Target, a SnoaL-like domain from Candidatus Nitrosocosmicus franklandus: MARDYLSDNFSYVSPVNSFDNPESYLKYFERQYQIRGLTKLDFKKVFTEEKDVCILQEYDSQIMCFWIKVDDNEKINSIRAILDPRPFMQPK

Starting binder, a 114-residue nanobody (VHH): QVQLVETGGGLVQPGGSLRLSCTASGFTGIILETTWYRQAPGKQRELVAVIYYNSGKTNYTDSVRGRFTISRDNTKNMVYLQMNSLKPEDTAVYYCNVNGDDSWGQGTQVTVSS

Predicted structure:
């Protein structure tokens, strides 16, 4: 079902992971969904303009931004996840 | 390349305790969360516990809640799983995972004999 929304050349990039195919991303997403199922998911805002979608979502008391690009076949072609890394860095 | 090493497994009687350790080496990025999973023979790997690195919040699957405690050493790349009141159904190979990555260590065997 979720596979039907992704293009064959789909990619995902974040500060901590990258995937260059839909199957690897979906395995990762399933693990993250299980982890999020132990805690409540909160959606903040969704912005759209043409073939770009930006989702703001809370993660671990921080805001994550997902920049999603849609292709001409109405499938998701790429996702870039962005977050402020400073709260996760270890003290020196 | 991230290398994960799980230690602390063993053979214990029902009601016993074990403390597992997860060491991550070769890691140069940030860590958002660390999780423990377990896999019994013939079963799929299942989520056990998670610790989130910004808030320090923890969460557990229902079958271990109140018996297991996940914690981390803030000065090291080490995460622990304290396992109390162990039951035969806790028998499995235990794995840690960082950031949901598809890299896994060898795991550590926990066997709770009836």
């Amino acid at each position: 079902m979720a596979r039907d929304y992704l293009s064959d050349n789909f990619s995902y990039v974040s500060p901590v992971n990258s995937f260059d195919n839909p199957e690897s991303y979906l395995k990762y997403f399933e693990r993250q969904y299980q982890i999020r199922g132990l805690t409540k998911l909160d959606f903040k805002k969704v912005f759209t303009e043409e073939k770009d979608v930006c989702i703001l979502q809370e993660y671990d008391s921080q805001i994550m931004c997902f920049w999603i690009k849609v292709d001409d076949n109405e499938k998701i072609n790429s996702i870039r996840a962005i977050l402020d890394p400073r709260p996760f860095m270890q003290p020196k | 390349q991230v290398q994960l090493v799980e230690t602390g497994g063993g053979l214990v009687q029902p009601g016993g305790s074990l403390r597992l350790s997860c060491t991550a080496s070769g890691f140069t990025g940030i860590i958002l969360e660390t999780t423990w999973y377990r896999q019994a023979p013939g079963k799929q790997r299942e989520l056990v516990a998670v610790i989130y690195y910004n808030s320090g919040k923890t969460n557990y699957t229902d079958s271990v809640r109140g018996r297991f405690t996940i914690s981390r050493d803030n000065t090291k790349n080490m995460v622990y799983l304290q396992m109390n009141s162990l039951k035969p159904e806790d028998t499995a190979v235990y794995y840690c995972n960082v950031n949901g990555d598809d890299s896994w260590g060898q795991g550590t065997q926990v066997t709770v004999s009836s």

Residues are numbered sequentially along each chain, without an antibody numbering scheme. The site included a target helix bearing R31, Q32 and I35, the neighboring L38 and T39, the Y59–D60 stretch, and a nonpolar patch around V16 and F88. The binder's CDR1 lay across that patch, CDR2 met target D60, and CDR3 and part of the framework faced the helix.

All structures and binding outcomes here came from computation, with nothing measured in the lab. Each variant was compared with the parent, the best design up to that point.

## Variant 1: positions 52 and 100

With Y to I at position 52 and G to A at position 100, the variant ranked level with the parent and was not kept. Binder I52 in CDR2 still touched target T39, Y59 and D60, but lost the tyrosine's packing and hydrogen bond with I35. In CDR3, A100 added contact with target Y28 and Q32. A loss and a gain may have canceled.

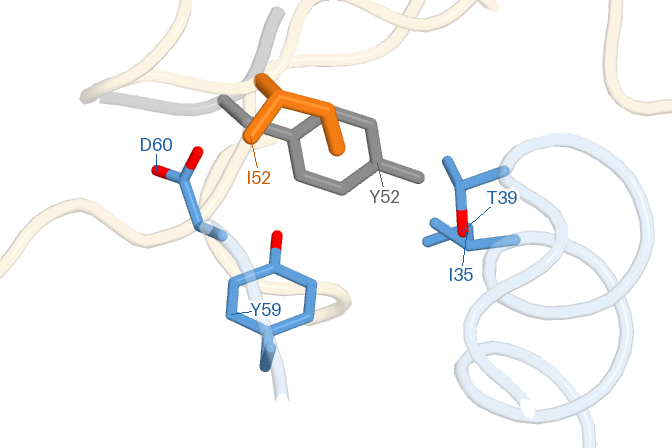
Y to I at binder position 52 near target I35, T39, Y59 and D60, with the old side chain gray, the new one orange and target residues blue. Each close-up shows one of several predicted models, with close polar atoms joined by dashes; the discussion ignores those that don't recur across predictions.

## Variant 2: position 30

I to V at position 30 left the ranking essentially unchanged, so the parent stayed. The shorter CDR1 side chain no longer reached target V16 but still rested against P85, F88 and M89, which apparently sufficed.

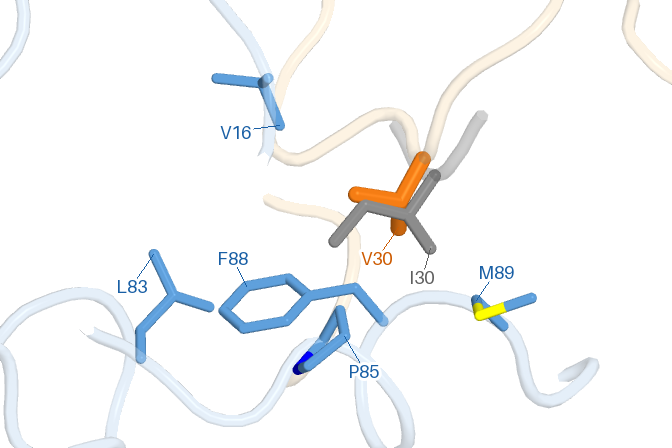
I to V at binder position 30, with target V16, P85, F88 and M89.

## Variant 3: position 32

L to S at position 32 ranked far lower. Binder L32 had nestled among target V16, Y59, L83 and F88, its backbone hydrogen-bonded to Y59. Serine retained only the F88 contact, and two CDR2 hydrogen bonds also disappeared. A small polar residue probably left this hydrophobic hollow unfilled.

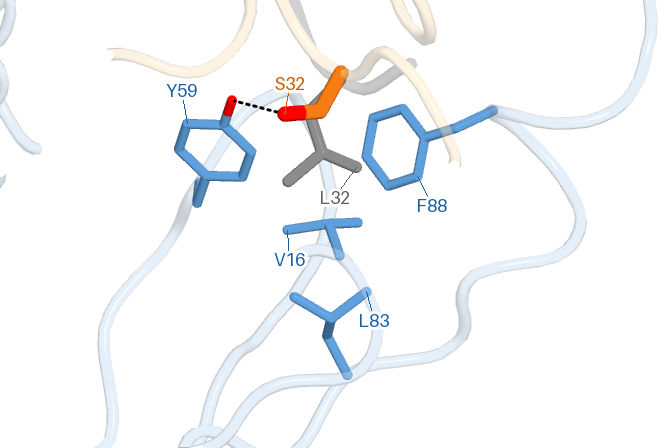
L to S at binder position 32, among target V16, Y59, L83 and F88.

## Variant 4: positions 50 and 54

Combining V to I at position 50 with N to D at position 54 ranked far lower. No reliable binding arrangement emerged. In the parent, binder V50 only grazed target I35 and L38, while N54 hydrogen-bonded to D60 and lay against P87 and F88. Placing a negative charge beside target D60 was a plausible cause, though the larger I50 could also have contributed.

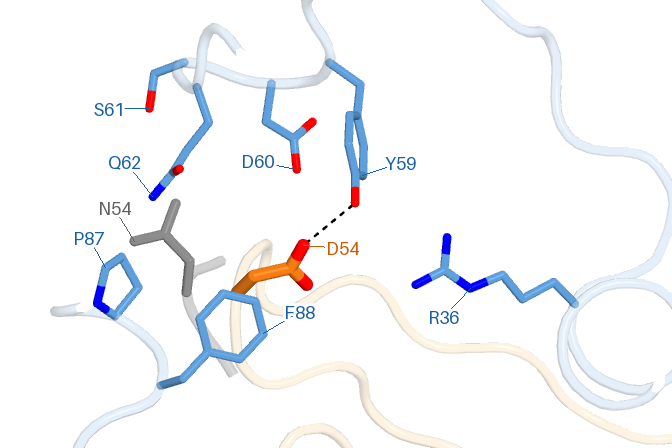
N to D at binder position 54, near target D60, P87 and F88.

## Variant 5: positions 52 and 55

Y to F at position 52, together with S to T at position 55, ranked higher and became the parent. Binder F52 gave up the hydrogen bond to the backbone of target I35 but kept the ring's contacts with I35, T39, Y59 and D60. Binder T55 preserved serine's hydrogen bonds to D60 and added packing against it, while framework Y37 picked up target R31. Threonine offers a hydroxyl plus some extra nonpolar surface, but either substitution could have supplied the gain.

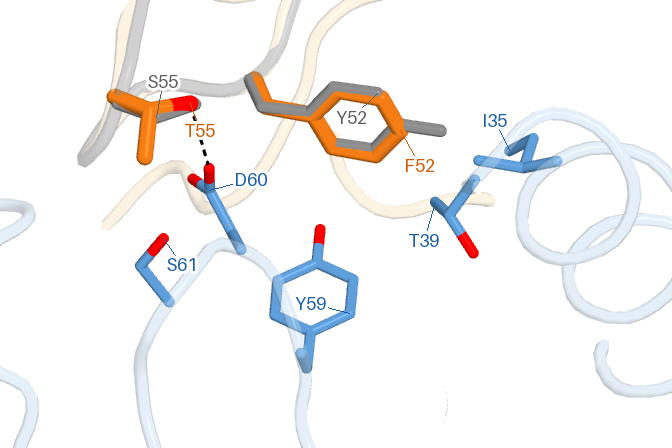
Y to F at binder position 52 and S to T at position 55, with target I35, T39, Y59 and D60.

## Variant 6: positions 29 and 59

The variant carrying G to F at position 29 and N to Q at position 59 ranked higher, and both were carried forward. Glycine had made no consistent contact, whereas binder F29 paired its backbone with that of target Q90. Replacing a flexible glycine may have steadied CDR1. Binder Q59 stayed against target L38 but lost the hydrogen bond to its backbone. Elsewhere, binder V50 and Y53 gained contact with target I35 and P87, respectively. The two substitutions' contributions could not be separated.

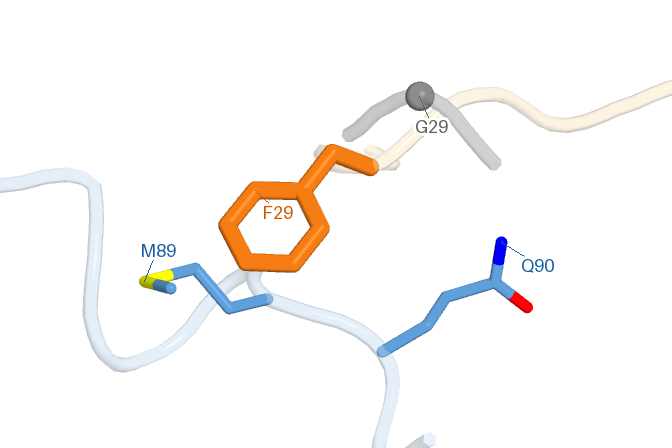
G to F at binder position 29, beside target M89 and Q90.

## Variant 7: position 29

F to Y at position 29 ranked lower. The binder lost its backbone bond from this position to target Q90, along with those from I31 to target F88 and from L32 to target Y59. CDR1 seemed to have shifted, although the contacts did not explain why one added hydroxyl would move it.

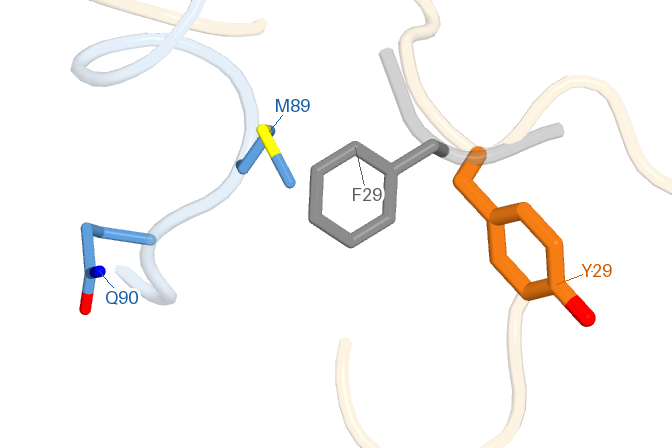
F to Y at binder position 29, beside target M89 and Q90.

## Variant 8: position 100

On its own, G to A at position 100 ranked higher, giving a new parent. Binder A100 kept the backbone hydrogen bond to target R31, and its methyl group met Y28 and Q32, probably filling a small gap against the helix. This suggested that I52 had offset a benefit in variant 1, although that parent was different.

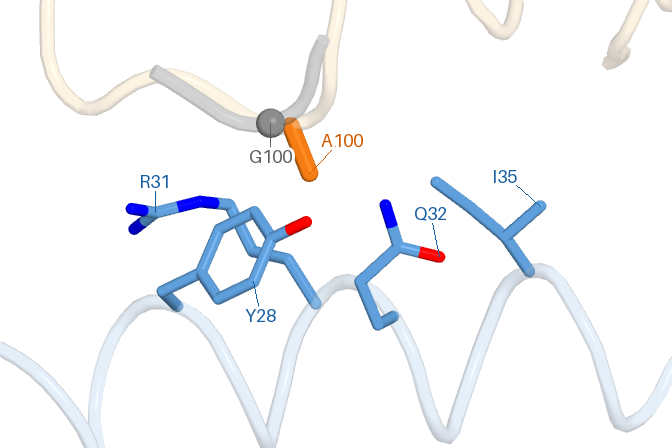
G to A at binder position 100, against target Y28, R31 and Q32.

## Variant 9: positions 31 and 35

Pairing I to M at position 31 with T to S at position 35 ranked lower. Binder M31 reproduced isoleucine's backbone bond to target F88 and its contact with Q90. Binder S35, lacking threonine's methyl, lost touch with target I35. That was the clearer local loss, but CDR1 also shed backbone bonds to target Q90 and Y59, so either substitution may have mattered.

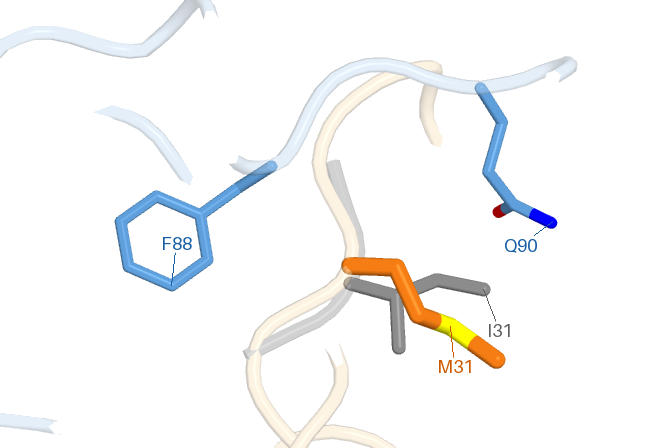
I to M at binder position 31, with target F88 and Q90.

## Variant 10: positions 54 and 100

N to G at position 54 plus A to I at position 100 ranked far lower. Binder G54 kept a backbone bond to target D60 but lost asparagine's side-chain hydrogen bond and its packing on D60, P87 and F88. Binder I100 lost alanine's contacts with target Y28, R31 and Q32, bonding through its backbone to N17 instead. A space that suited a methyl group may have been too tight for isoleucine.

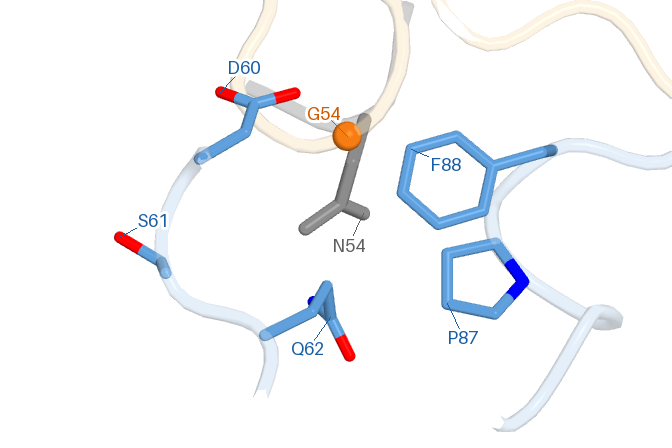
N to G at binder position 54, near target D60, P87 and F88.

## Variant 11: positions 52 and 59

Restoring two starting residues, F to Y at position 52 and Q to N at position 59, ranked far lower. Binder Y52 touched target Y59 and D60 but no longer I35 or T39, and binder N59 lost target L38. CDR1's backbone bonds to target F88 and Q90 also vanished. Both residues had made more contacts in the starting design, so their fit apparently depended on the surrounding sequence.

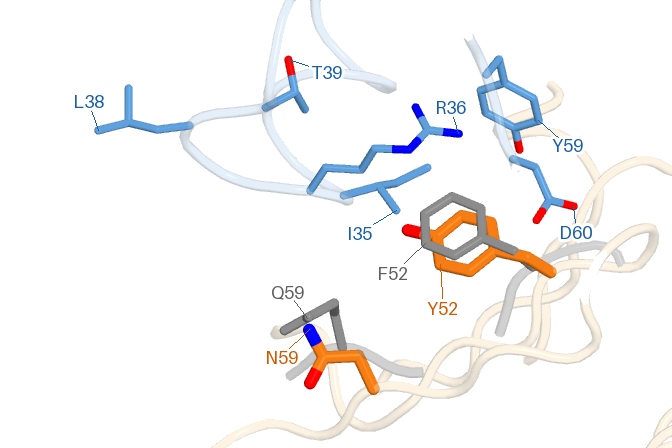
F to Y at binder position 52 and Q to N at position 59, with target I35, L38, T39, Y59 and D60.

## Variant 12: position 99

The ranking was lower with N to G at position 99. Neither residue did more than brush the target. However, neighboring binder A100 lost its contact with target Y28 and its backbone bond to R31, and bonded to N17 instead. Asparagine may have served mainly to hold CDR3 in shape, which flexible glycine would do less well.

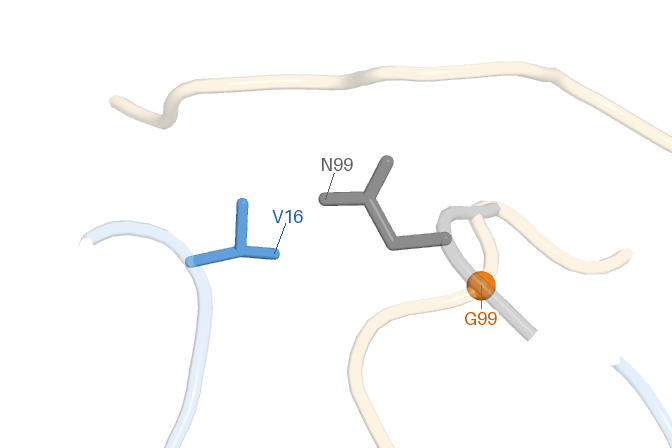
N to G at binder position 99, near target V16.

## Variant 13: positions 28 and 53

T to L at position 28 and Y to G at position 53 together ranked far lower. The model could not place this binder with confidence. In the parent, binder T28 made a backbone bond to target Q90, while Y53 made one to D60 and lay against F88 and M89. Removing the ring and loosening CDR2 seemed the likelier cause, though neither substitution was tested alone.

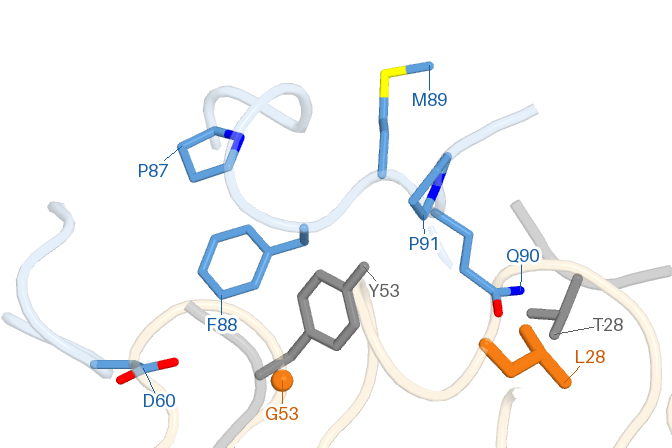
Y to G at binder position 53 and T to L at position 28, laid onto the parent's pose, with target D60, F88, M89 and Q90.

## Variant 14: positions 53 and 102

With Y to P at position 53 and D to E at position 102, the design ranked far lower. Binder P53 still touched target F88 but lost M89 and the backbone bond to D60, consistent with proline having no amide hydrogen to donate. Binder E102 kept the salt bridge to target R31, though its packing moved from R31 to K27. The contacts pointed more toward the proline, without isolating it.

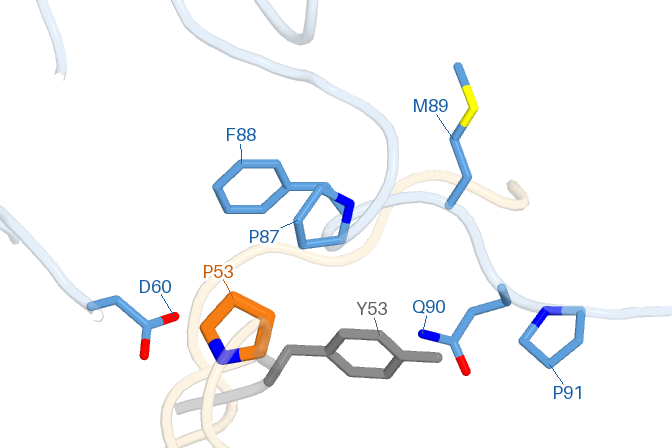
Y to P at binder position 53, with target D60, F88 and M89.

## Variant 15: position 31

I to N at position 31 ranked far lower. Binder N31 kept the backbone bond to target F88, traded packing on Q90 for F88, and added a hydrogen bond to the backbone of P87. Meanwhile, binder F29 lost its bond to target Q90, and I30 left target P15 and V16. The new polar interaction seemed to come at the cost of CDR1's overall fit.

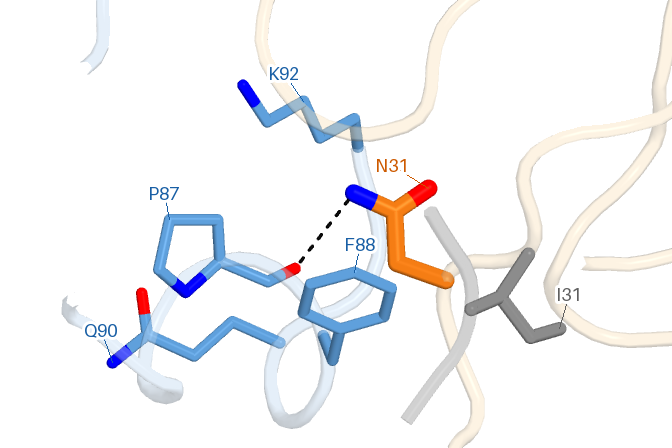
I to N at binder position 31, the old binder laid onto the new pose, with target P87, F88 and Q90.

## Variant 16: positions 35 and 99

The combination of T to V at position 35 and N to S at position 99 ranked far lower. Binder V35 still contacted target I35, and S99 gained a backbone bond to target Q32. Elsewhere, binder T28 and L32 lost their backbone bonds to target Q90 and Y59, and V50 lost target I35. The local contacts did not explain so large a drop.

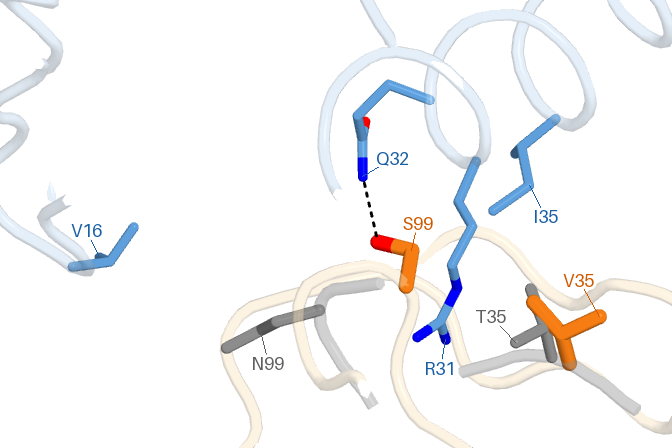
N to S at binder position 99 and T to V at position 35, with target V16, R31, Q32 and I35.

## Variant 17: positions 55 and 101

T to L at position 55, made alongside D to N at position 101, ranked far lower. The predicted complex had no dependable geometry. Leucine lacked a hydroxyl to hydrogen-bond with target D60, as both serine and threonine had done. Binder D101 had only skimmed target R31, but removing a negative charge near that arginine may also have hurt.

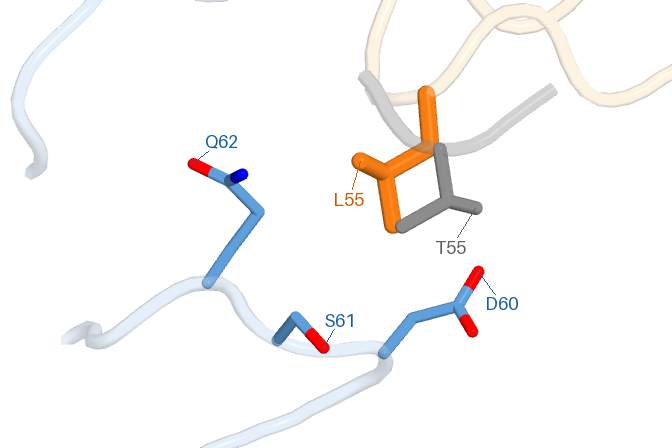
T to L at binder position 55, near target D60, S61 and Q62.

## Variant 18: positions 52 and 53

F to Y at position 52 with Y to S at position 53 ranked far lower. The binder's placement was too uncertain to read contacts from. Serine could hardly have covered target F88 and M89 as binder Y53 had. Binder Y52 had also appeared in variant 11, so both substitutions remained suspect.

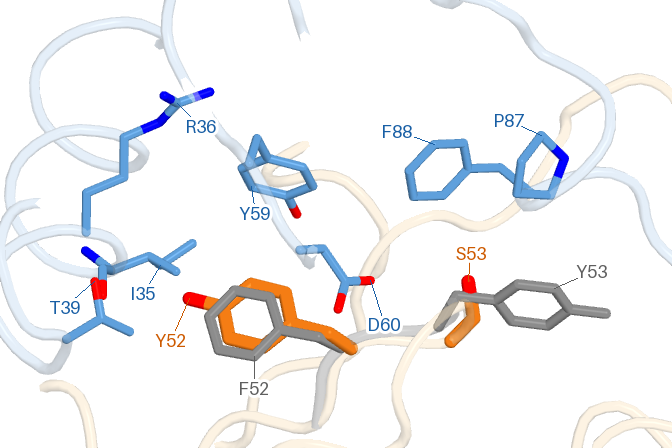
F to Y at binder position 52 and Y to S at position 53, laid onto the parent's pose, with target I35, Y59, D60 and F88.

## Variant 19: positions 53 and 55

A variant with Y to R at position 53 and T to V at position 55 ranked far lower. Again, no trustworthy complex was predicted. Arginine replaced the ring beside nonpolar target F88 and M89 with a flexible, charged chain. Valine matched threonine's shape but lacked its hydroxyl for target D60. Either could have been responsible.

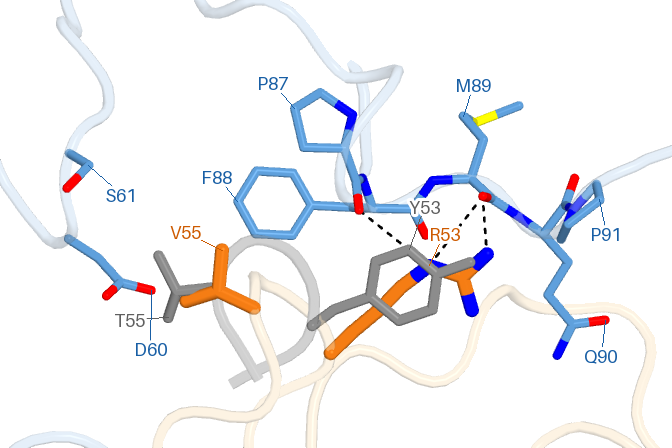
Y to R at binder position 53 and T to V at position 55, with target D60, F88 and M89.

## The resulting design

Variant 8 was the best overall. It carried F29, F52, T55, Q59 and A100, ranked far higher than the start, and had a confidently predicted interface.

Final sequence: QVQLVETGGGLVQPGGSLRLSCTASGFTFIILETTWYRQAPGKQRELVAVIFYNTGKTQYTDSVRGRFTISRDNTKNMVYLQMNSLKPEDTAVYYCNVNADDSWGQGTQVTVSS

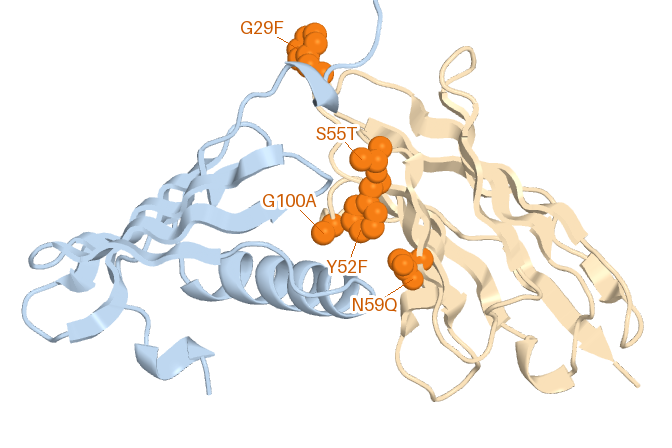
The whole final complex, with the target pale blue, the binder pale orange and side chains that differ from the start as orange spheres.

## What this target wants

In CDR1, the predictions favored hydrophobic side chains across the target's V16 and F88 patch, especially binder L32, with isoleucine or valine at position 30. They preferred isoleucine to asparagine at binder position 31 and phenylalanine to tyrosine at 29, supporting backbone bonds to target F88 and Q90. Binder E33 supplied hydrogen bonds to target Q32 and Y59, but was never varied.

In CDR2, they favored rings at binder positions 52 and 53 for the surfaces around target I35 and F88, and neutral hydrogen-bond donors, N54 and T55, for target D60. Binder Q59 and framework L47 covered target L38. The CDR2 preferences all came from paired substitutions, so they were less certain individually.

Along the target helix, the predictions favored a small methyl group at binder position 100 and keeping N99 and T35, with binder D102 forming a salt bridge to target R31.

The things to avoid, on these predictions, were small polar residues in the hydrophobic patch, an acidic or purely nonpolar side chain facing target D60, loss of the ring at binder position 53, and bulk at position 100. An extra hydrogen bond did not compensate for unseating the rest of a loop.